Biochemist: A tyrosine on a helix near the C terminus stands out at this site on our target, a YkgJ family cysteine cluster protein from Archaeoglobaceae.

The target sequence is: MEVRMRCAEIACHECCIETEMQLSEEDVRRIERLGYSRDEFSVEMDGVRVLRNVDGKCYFLKDGKCSIYKHRPKGCRFYPVIYDVERNRATVHDFCPLWKEVKPATVKKVEKELIRHIEDVYGVGLR

The starting minibinder, 64 residues long, is: QKHNLYLFGPYSFVKQNDKYKVFAFYSKRGAAILIYDKKTGEWSEPIYPSNEEEAERIIREILQ

Co-folded model of the target and the binder:
């Protein structure tokens, strides 16, 4: 499941600038099956594997587009929907220029899958 | 000022020992710490250190 955004319509790729999107092992293996080595596209930071940046941009950002769009990490598929651990609920990250276009129903729709993904990435249970 | 704590938002690091995972968040608004107890599966209330030095001391105490 993913959150649909109009990024291509307005040539927006802000979420790929200085991103540190956290990767599950499932995300890593999916990308490896495309022919990439995990260390070329990601780095381990304090026990969590995150997307690598080259010159301040996501490794996969090529010519203003994600070169693996169909195979994006789950976090990228949910973005701009993120999890607010203080309030224990999914919310919309207002850093995304199109954040106001995300409907509350969309947030609710992806929340369960988002929670499961976060629990997988961090090895925790959310409440 | 209220902190926005997001697991898929900015955070500075995750550190752990055999009992706890400690999540630290540093932003323009300040610092925040959350503790996850690996045995019970429970989260602490957020801790709001005054600065990074205090945050590091608190984390060291939790993990020691």

How do they meet?

Structural biologist: All the structures and binding effects here are computed rather than measured, and may be mistaken. That tyrosine, target Y122, touches binder Y11, V14 and F23. Binder Y36 and W43 cover target V124, while the binder loop carrying L5 and Y6 runs along target I82 to E86.

Biochemist: What does P10K/Y11Q/F13R do to the binder?

Structural biologist: Computed binding goes up, making this the running best. In the loop, K10 hydrogen bonds to the backbone of target I17, where proline had no lasting partner. Q11 gives up the contact with target Y122, and R13 on the first strand holds nothing steadily. Binder Y6 also gains target H93, and binder F8 gains target M21 and G75. No single mutation can take the credit.

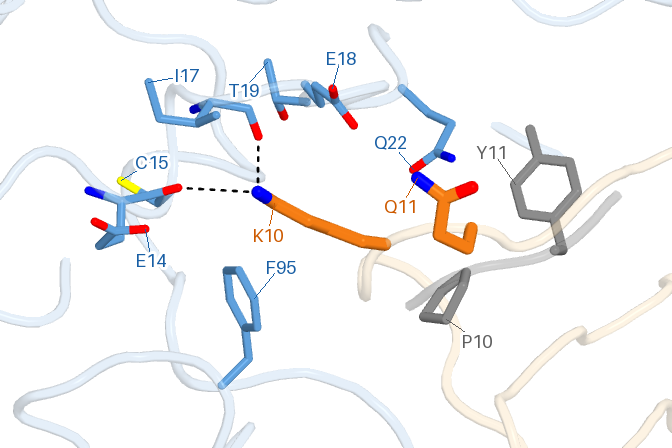
P10K/Y11Q near target I17, E18 and Q22, with old side chains gray, new ones orange and target residues blue. In every panel, a dashed line is a polar contact in that particular model; the text follows the consensus of the predictions, so the two can differ.

Biochemist: Building on that, what about L7I/K10R/F23T?

Structural biologist: The modelled interaction gets much weaker, with no reliable placement of the binder. In the running best, L7 pairs with the backbone of target Y83 and nestles against target V85, I118 and Y122. F23, on the second strand, covers target Y122 and V124. Reshaping one hydrophobic side chain and shrinking the other probably spoils that fit.

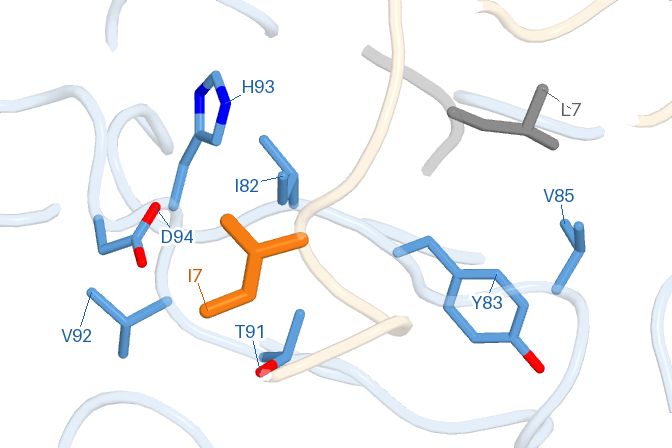
L7I overlaid on the earlier pose, near target I82, Y83 and V85.

Biochemist: How does L5Y/R13H/V14W fare?

Structural biologist: It is predicted to bind more weakly. Y5 loses leucine's backbone pairing with target V85, W14 leaves target Y122 for D46, G47 and V48, and H13 finds no steady partner. The binder shifts, and its L7 loses the backbone bond to target Y83. The larger rings may not fit the original arrangement.

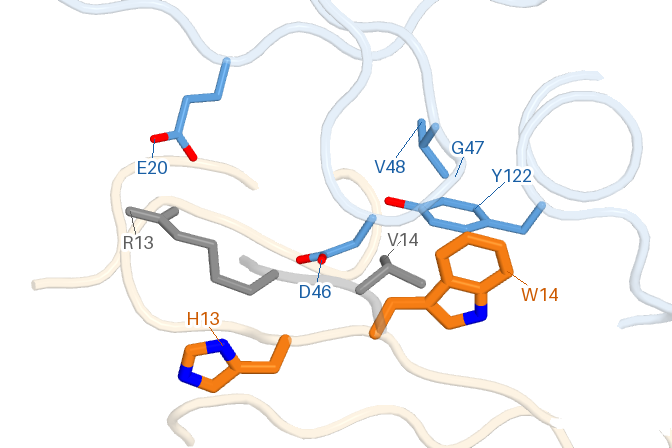
R13H/V14W with target D46, G47, V48 and Y122.

Biochemist: And L5K/F25Y?

Structural biologist: Computed binding goes down. Binder position 5 moves from target V85 and E86 to C15, I17 and T19. On the second strand, previously unengaged position 25 now touches target V85 and hydrogen bonds to E86. That apparently cannot offset the shift, which pulls binder Y6 off target D84, T91 and H93.

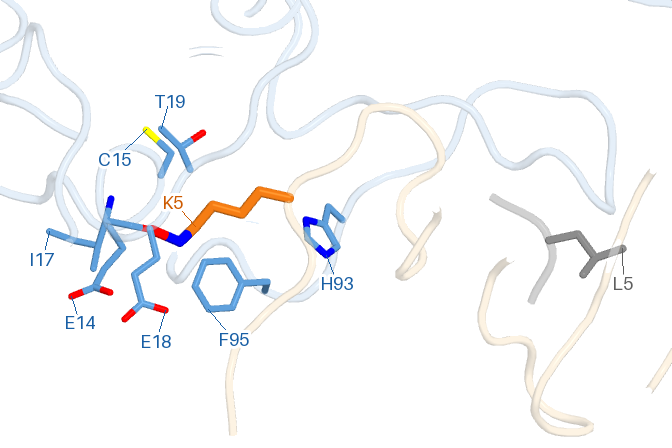
L5K near target C15, I17 and T19, with the old binder overlaid on the new pose.

Biochemist: What happens with L5I/F23N/Y48W?

Structural biologist: Predicted binding falls steeply, and no dependable pose emerges. Asparagine removes the ring lying against target Y122 and V124, while tryptophan replaces a loop tyrosine that hydrogen bonds to target E86. Either could matter, as could the altered branching beside target V85.

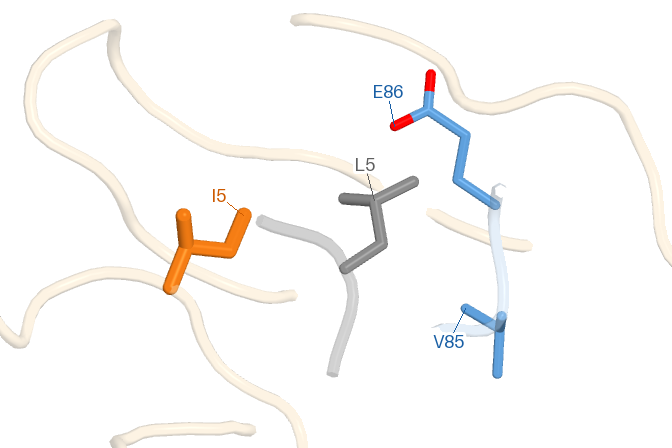
L5I overlaid on the earlier pose, beside target V85 and E86.

Biochemist: And L5F/Y36A?

Structural biologist: This design is predicted to bind far more weakly, and its placement is uncertain. Y36, on the third strand, normally rests against target V124 and hydrogen bonds to the backbone of G125. Alanine probably reaches neither, and phenylalanine may crowd the pairing with target V85.

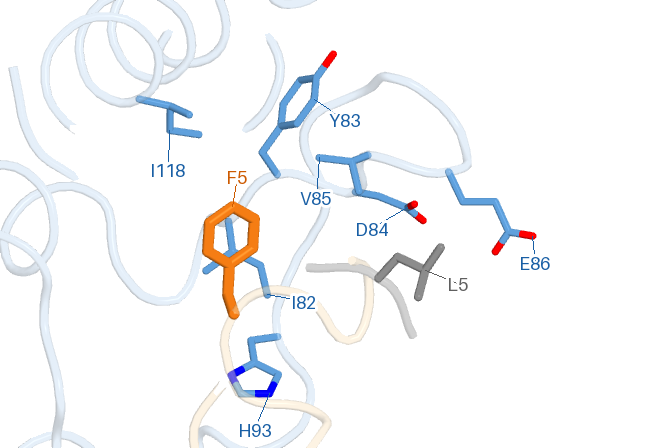
L5F overlaid on the earlier pose, near target D84, V85 and E86.

Biochemist: What comes of L5T/F8G/V14I?

Structural biologist: The modelled interaction gets much stronger, and this becomes the running best. T5 keeps the pairing with target V85 and adds hydrogen bonds to D84 and the E86 backbone, a polar setting suited to a small hydroxyl side chain. G8 trades phenylalanine's broad contacts, including target M21, I118 and Y122, for a backbone bond to target Q22. I14 retains target Y122 and bonds through its backbone to D46. Binder Q11 now reaches target E20, Q22 and V48. Perhaps losing the ring lets the loop settle, though the mutations cannot be separated.

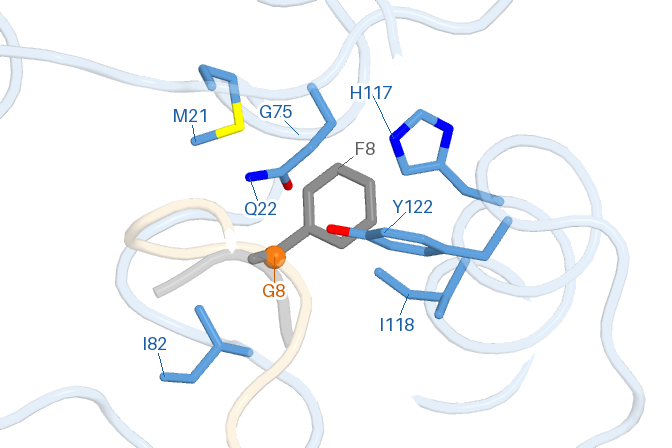
F8G with target M21, Q22, I118 and Y122.

Biochemist: From there, what does R13P/P46S do?

Structural biologist: Computed binding drops sharply, leaving no trustworthy pose. In the running best, R13 forms a salt bridge with target D46, and loop residue P46 touches target E86. Proline at 13 removes the charge and may distort the strand, while serine at 46 may loosen the loop.

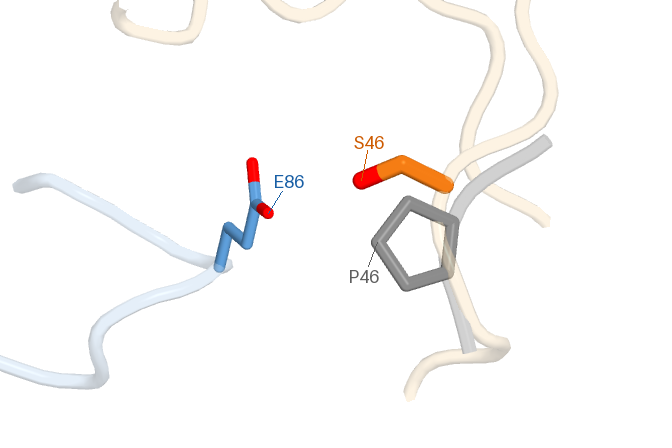
P46S overlaid on the earlier pose, beside target E86.

Biochemist: How about Q11D/K21S?

Structural biologist: Predicted binding is essentially unchanged, so the running best stays. D11 loses glutamine's contacts with target E20, V48, V50 and Y122, making just a backbone bond to Q22. S21, on the second strand, drops the bond to the target Y122 backbone. New contacts from binder K10 to target E14, C15 and I17 may compensate.

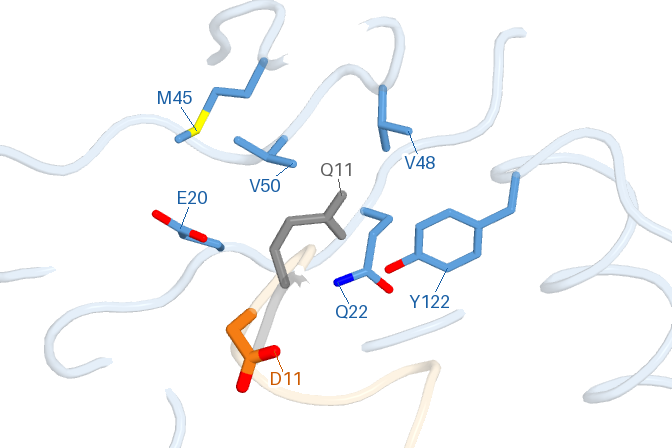
Q11D with target E20, Q22, V48, V50 and Y122.

Biochemist: And A24V/I33L/I58V?

Structural biologist: Computed binding holds about level, and these mutations are not kept. They sit on the second strand, third strand and helix, with no lasting target contact before or after, which may explain why such conservative swaps are tolerated.

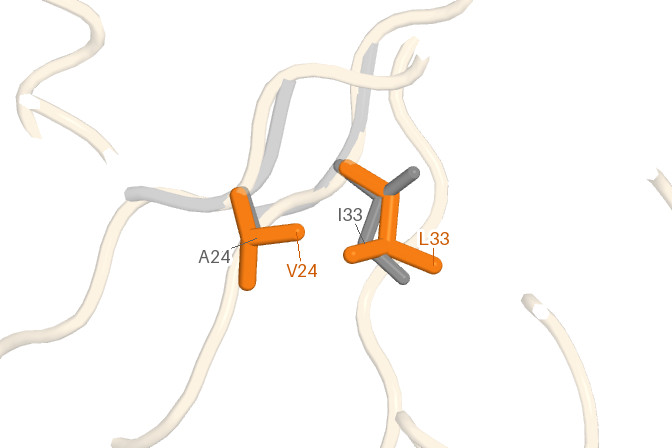
A24V/I33L, with no target residue near enough to draw.

Biochemist: What is the effect of Y6H/G8L/Q11D?

Structural biologist: The modelled interaction gets weaker. The binder shifts: H6 meets target E20 and Q22, leaving tyrosine's place on I82, D84, T91 and H93. L8 finds target Y83, V85, I118 and Y122, but D11 disengages, and binder T5 loses its bonds to target D84, V85 and E86. The new hydrophobic contacts seem a poor exchange for the loop's alignment.

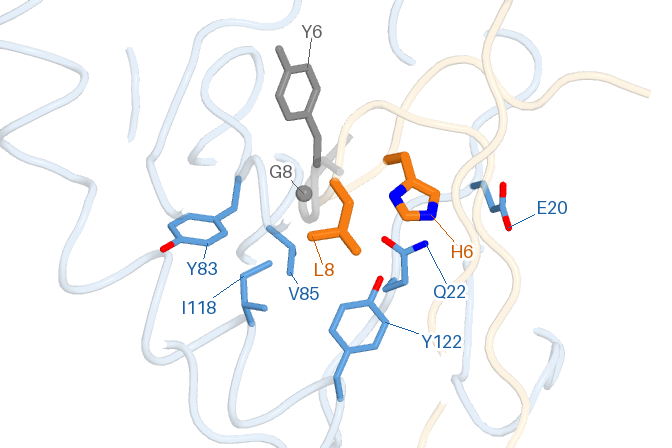
Y6H/G8L near target E20, Q22, Y83 and Y122, with the old binder overlaid on the new pose.

Biochemist: Where does S12D/K21F land?

Structural biologist: It is predicted to bind more weakly. Loop residue 12, which only grazed target D46, now touches Q22 and hydrogen bonds to Y122. F21 swaps lysine's bond to the target backbone for contact with Y122 and V124. The cost may lie elsewhere, as binder L7 loses target Y122 and binder G8 loses target Q22.

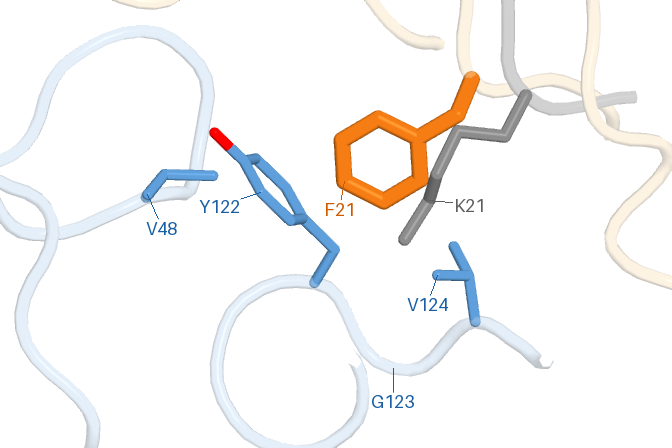
K21F with target Y122, G123 and V124.

Biochemist: And G8S/L34A?

Structural biologist: Computed binding goes down a long way. S8 retains the backbone bond to target Q22, but A34, on the third strand, no longer reaches target V85. The binder shifts, and its Y6 loses target T91. Lost hydrophobic contact is a plausible cause, though serine may also disturb the loop.

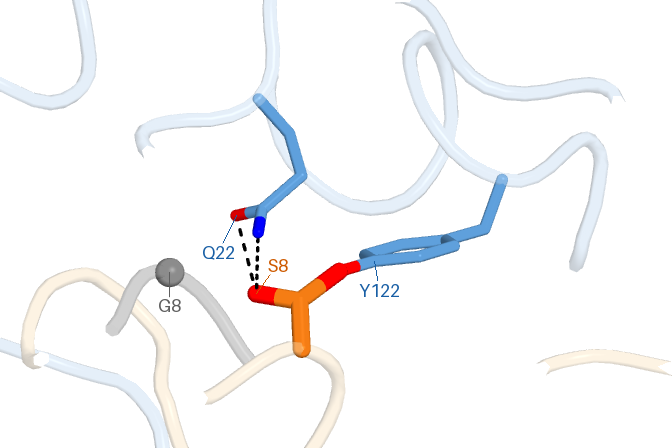
G8S near target Q22 and Y122, with the old binder overlaid on the new pose.

Biochemist: What about T5M/I14N/Y36T?

Structural biologist: The modelled interaction becomes far weaker, without a credible pose. Methionine lacks threonine's hydroxyl for target D84, asparagine puts a polar group where isoleucine meets target Y122, and T36 is probably too short for target V124 and G125.

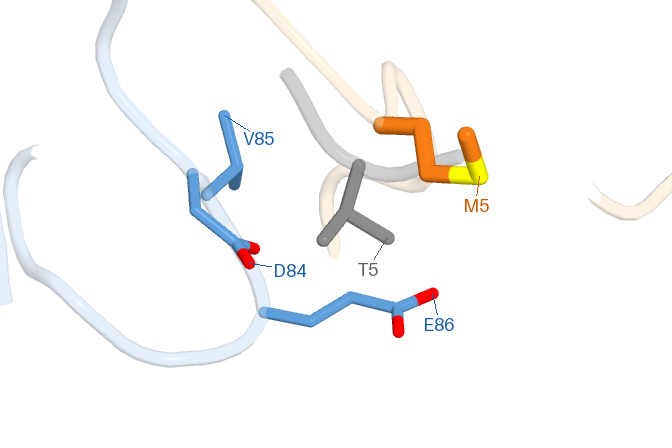
T5M with target D84, V85 and E86.

Biochemist: How does L34N/W43L/P46R compare?

Structural biologist: It is predicted to bind much more weakly and cannot be placed reliably. Loop residue W43 normally spans target V85, V124 and L126 and hydrogen bonds to the G125 backbone. Leucine has neither that breadth nor the ring NH. The other mutations replace nonpolar neighbours of target V85 and E86 with polar ones, possibly compounding the loss.

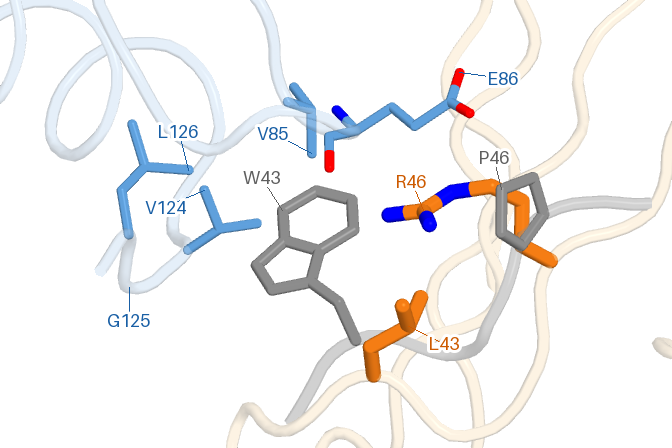
W43L/P46R overlaid on the earlier pose, near target V85, E86, V124 and L126.

Biochemist: And L7I/L34K?

Structural biologist: Computed binding plunges. I7 loses the backbone pairing with target Y83 and the contacts with V85, I118 and Y122. K34 still touches target V85 and hydrogen bonds to its backbone and to N88, but the binder moves and its T5 releases target D84. Both designs containing L7I suggest that leucine's shape matters, though neither isolates it.

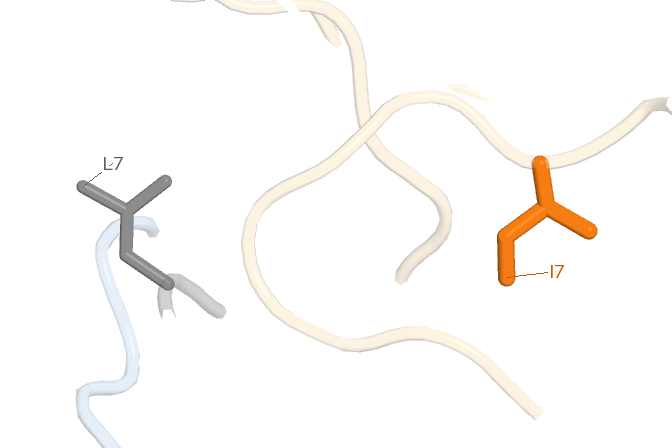
L7I with the old binder overlaid on the new pose and no target residue within drawing range.

Biochemist: What does T5A/Q11L/K15R give?

Structural biologist: A much weaker modelled interaction. A5 keeps only the backbone pairing with target V85, and L11 loses glutamine's network around target E20, Q22 and Y122. On the first strand, R15 turns a faint contact with target D46 into a salt bridge, apparently too little to replace the missing hydrogen bonds.

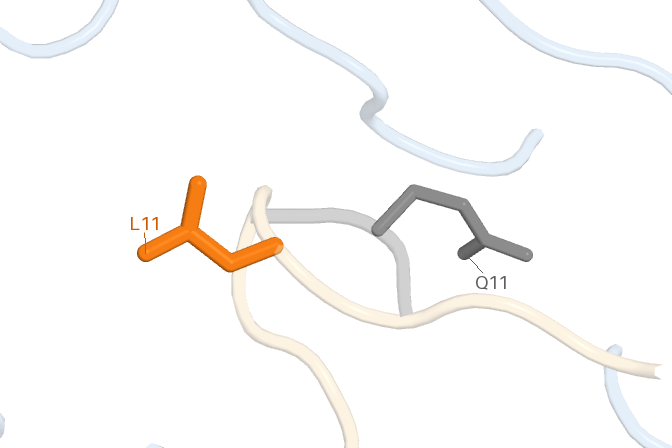
Q11L with the old binder overlaid on the new pose and no target residue near enough to show.

Biochemist: And L34V/A55V?

Structural biologist: This design is predicted to bind more tightly and becomes the running best. V34 touches target V85 as leucine does, and V55 in the helix has no steady target partner. Binder G8 loses its bond to target Q22, and binder R13 its salt bridge to target D46. The contacts do not explain the gain.

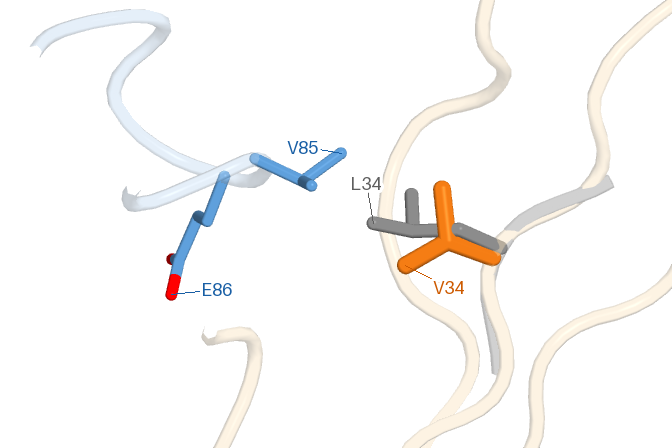
L34V with target V85 and E86.

Biochemist: What follows from T5R/P46R/Y48H?

Structural biologist: Computed binding goes far down, with no convincing pose. All three original residues contact target E86, and T5 also bonds to target D84 and V85. Arginines might seem suited to those acids, but their length probably disrupts a close fit.

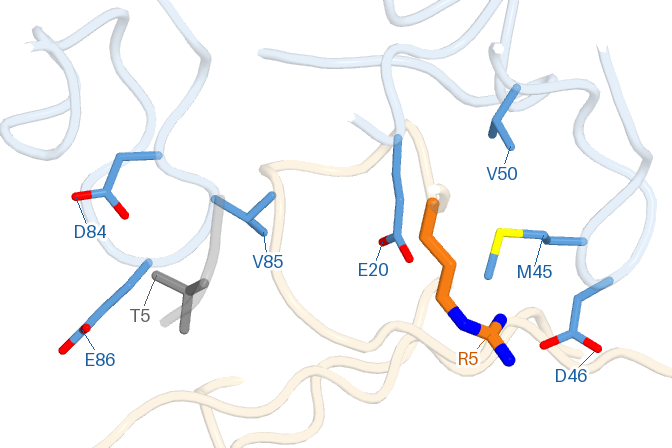
T5R overlaid on the earlier pose, near target D46, D84, V85 and E86.

Biochemist: Which design is best overall?

Structural biologist: The one carrying L5T/F8G/P10K/Y11Q/F13R/V14I/L34V/A55V. It is predicted to bind far more tightly than the start, with a confidently modelled interface.

Its sequence is: QKHNTYLGGKQSRIKQNDKYKVFAFYSKRGAAIVIYDKKTGEWSEPIYPSNEEEVERIIREILQ

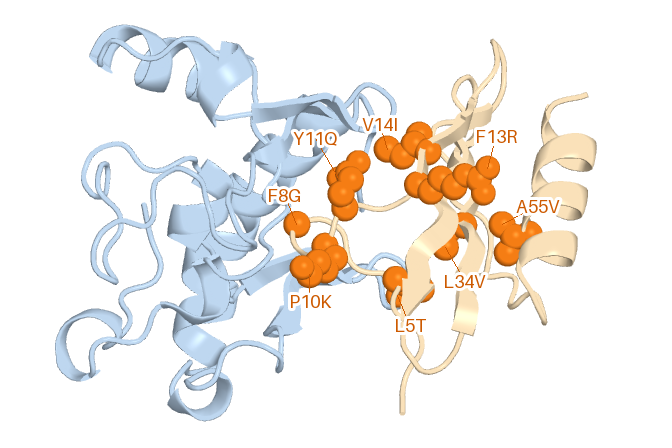
The whole final complex, with the target pale blue, the binder pale orange and side chains that differ from the start as orange spheres.

Biochemist: So what does this target want from a binder?

Structural biologist: The predictions favor a loop paired with the backbone of target Y83 and V85. That means a small hydroxyl side chain at binder position 5 for target D84, tyrosine at 6, leucine at 7 and glycine at 8. Glutamine at 11 suits target E20, Q22 and Y122, although one design with aspartate holds level.

They also favor hydrophobic cover for target V85, Y122 and V124, supplied by binder I14, F23, V34, Y36 and W43, the last two also bonding to the target G125 backbone. At the edges, binder K15 pairs with target D46, and binder P46 and Y48 meet target E86.

Since the mutations come in groups, individual preferences are inferences. Still, the predictions discourage bulky side chains at binder positions 5 and 8, isoleucine at 7, proline at 13, alanine or polar residues at 34, and shrinking the aromatics at 23, 36 and 43. New contacts are not expected to help if they pull the loop out of alignment.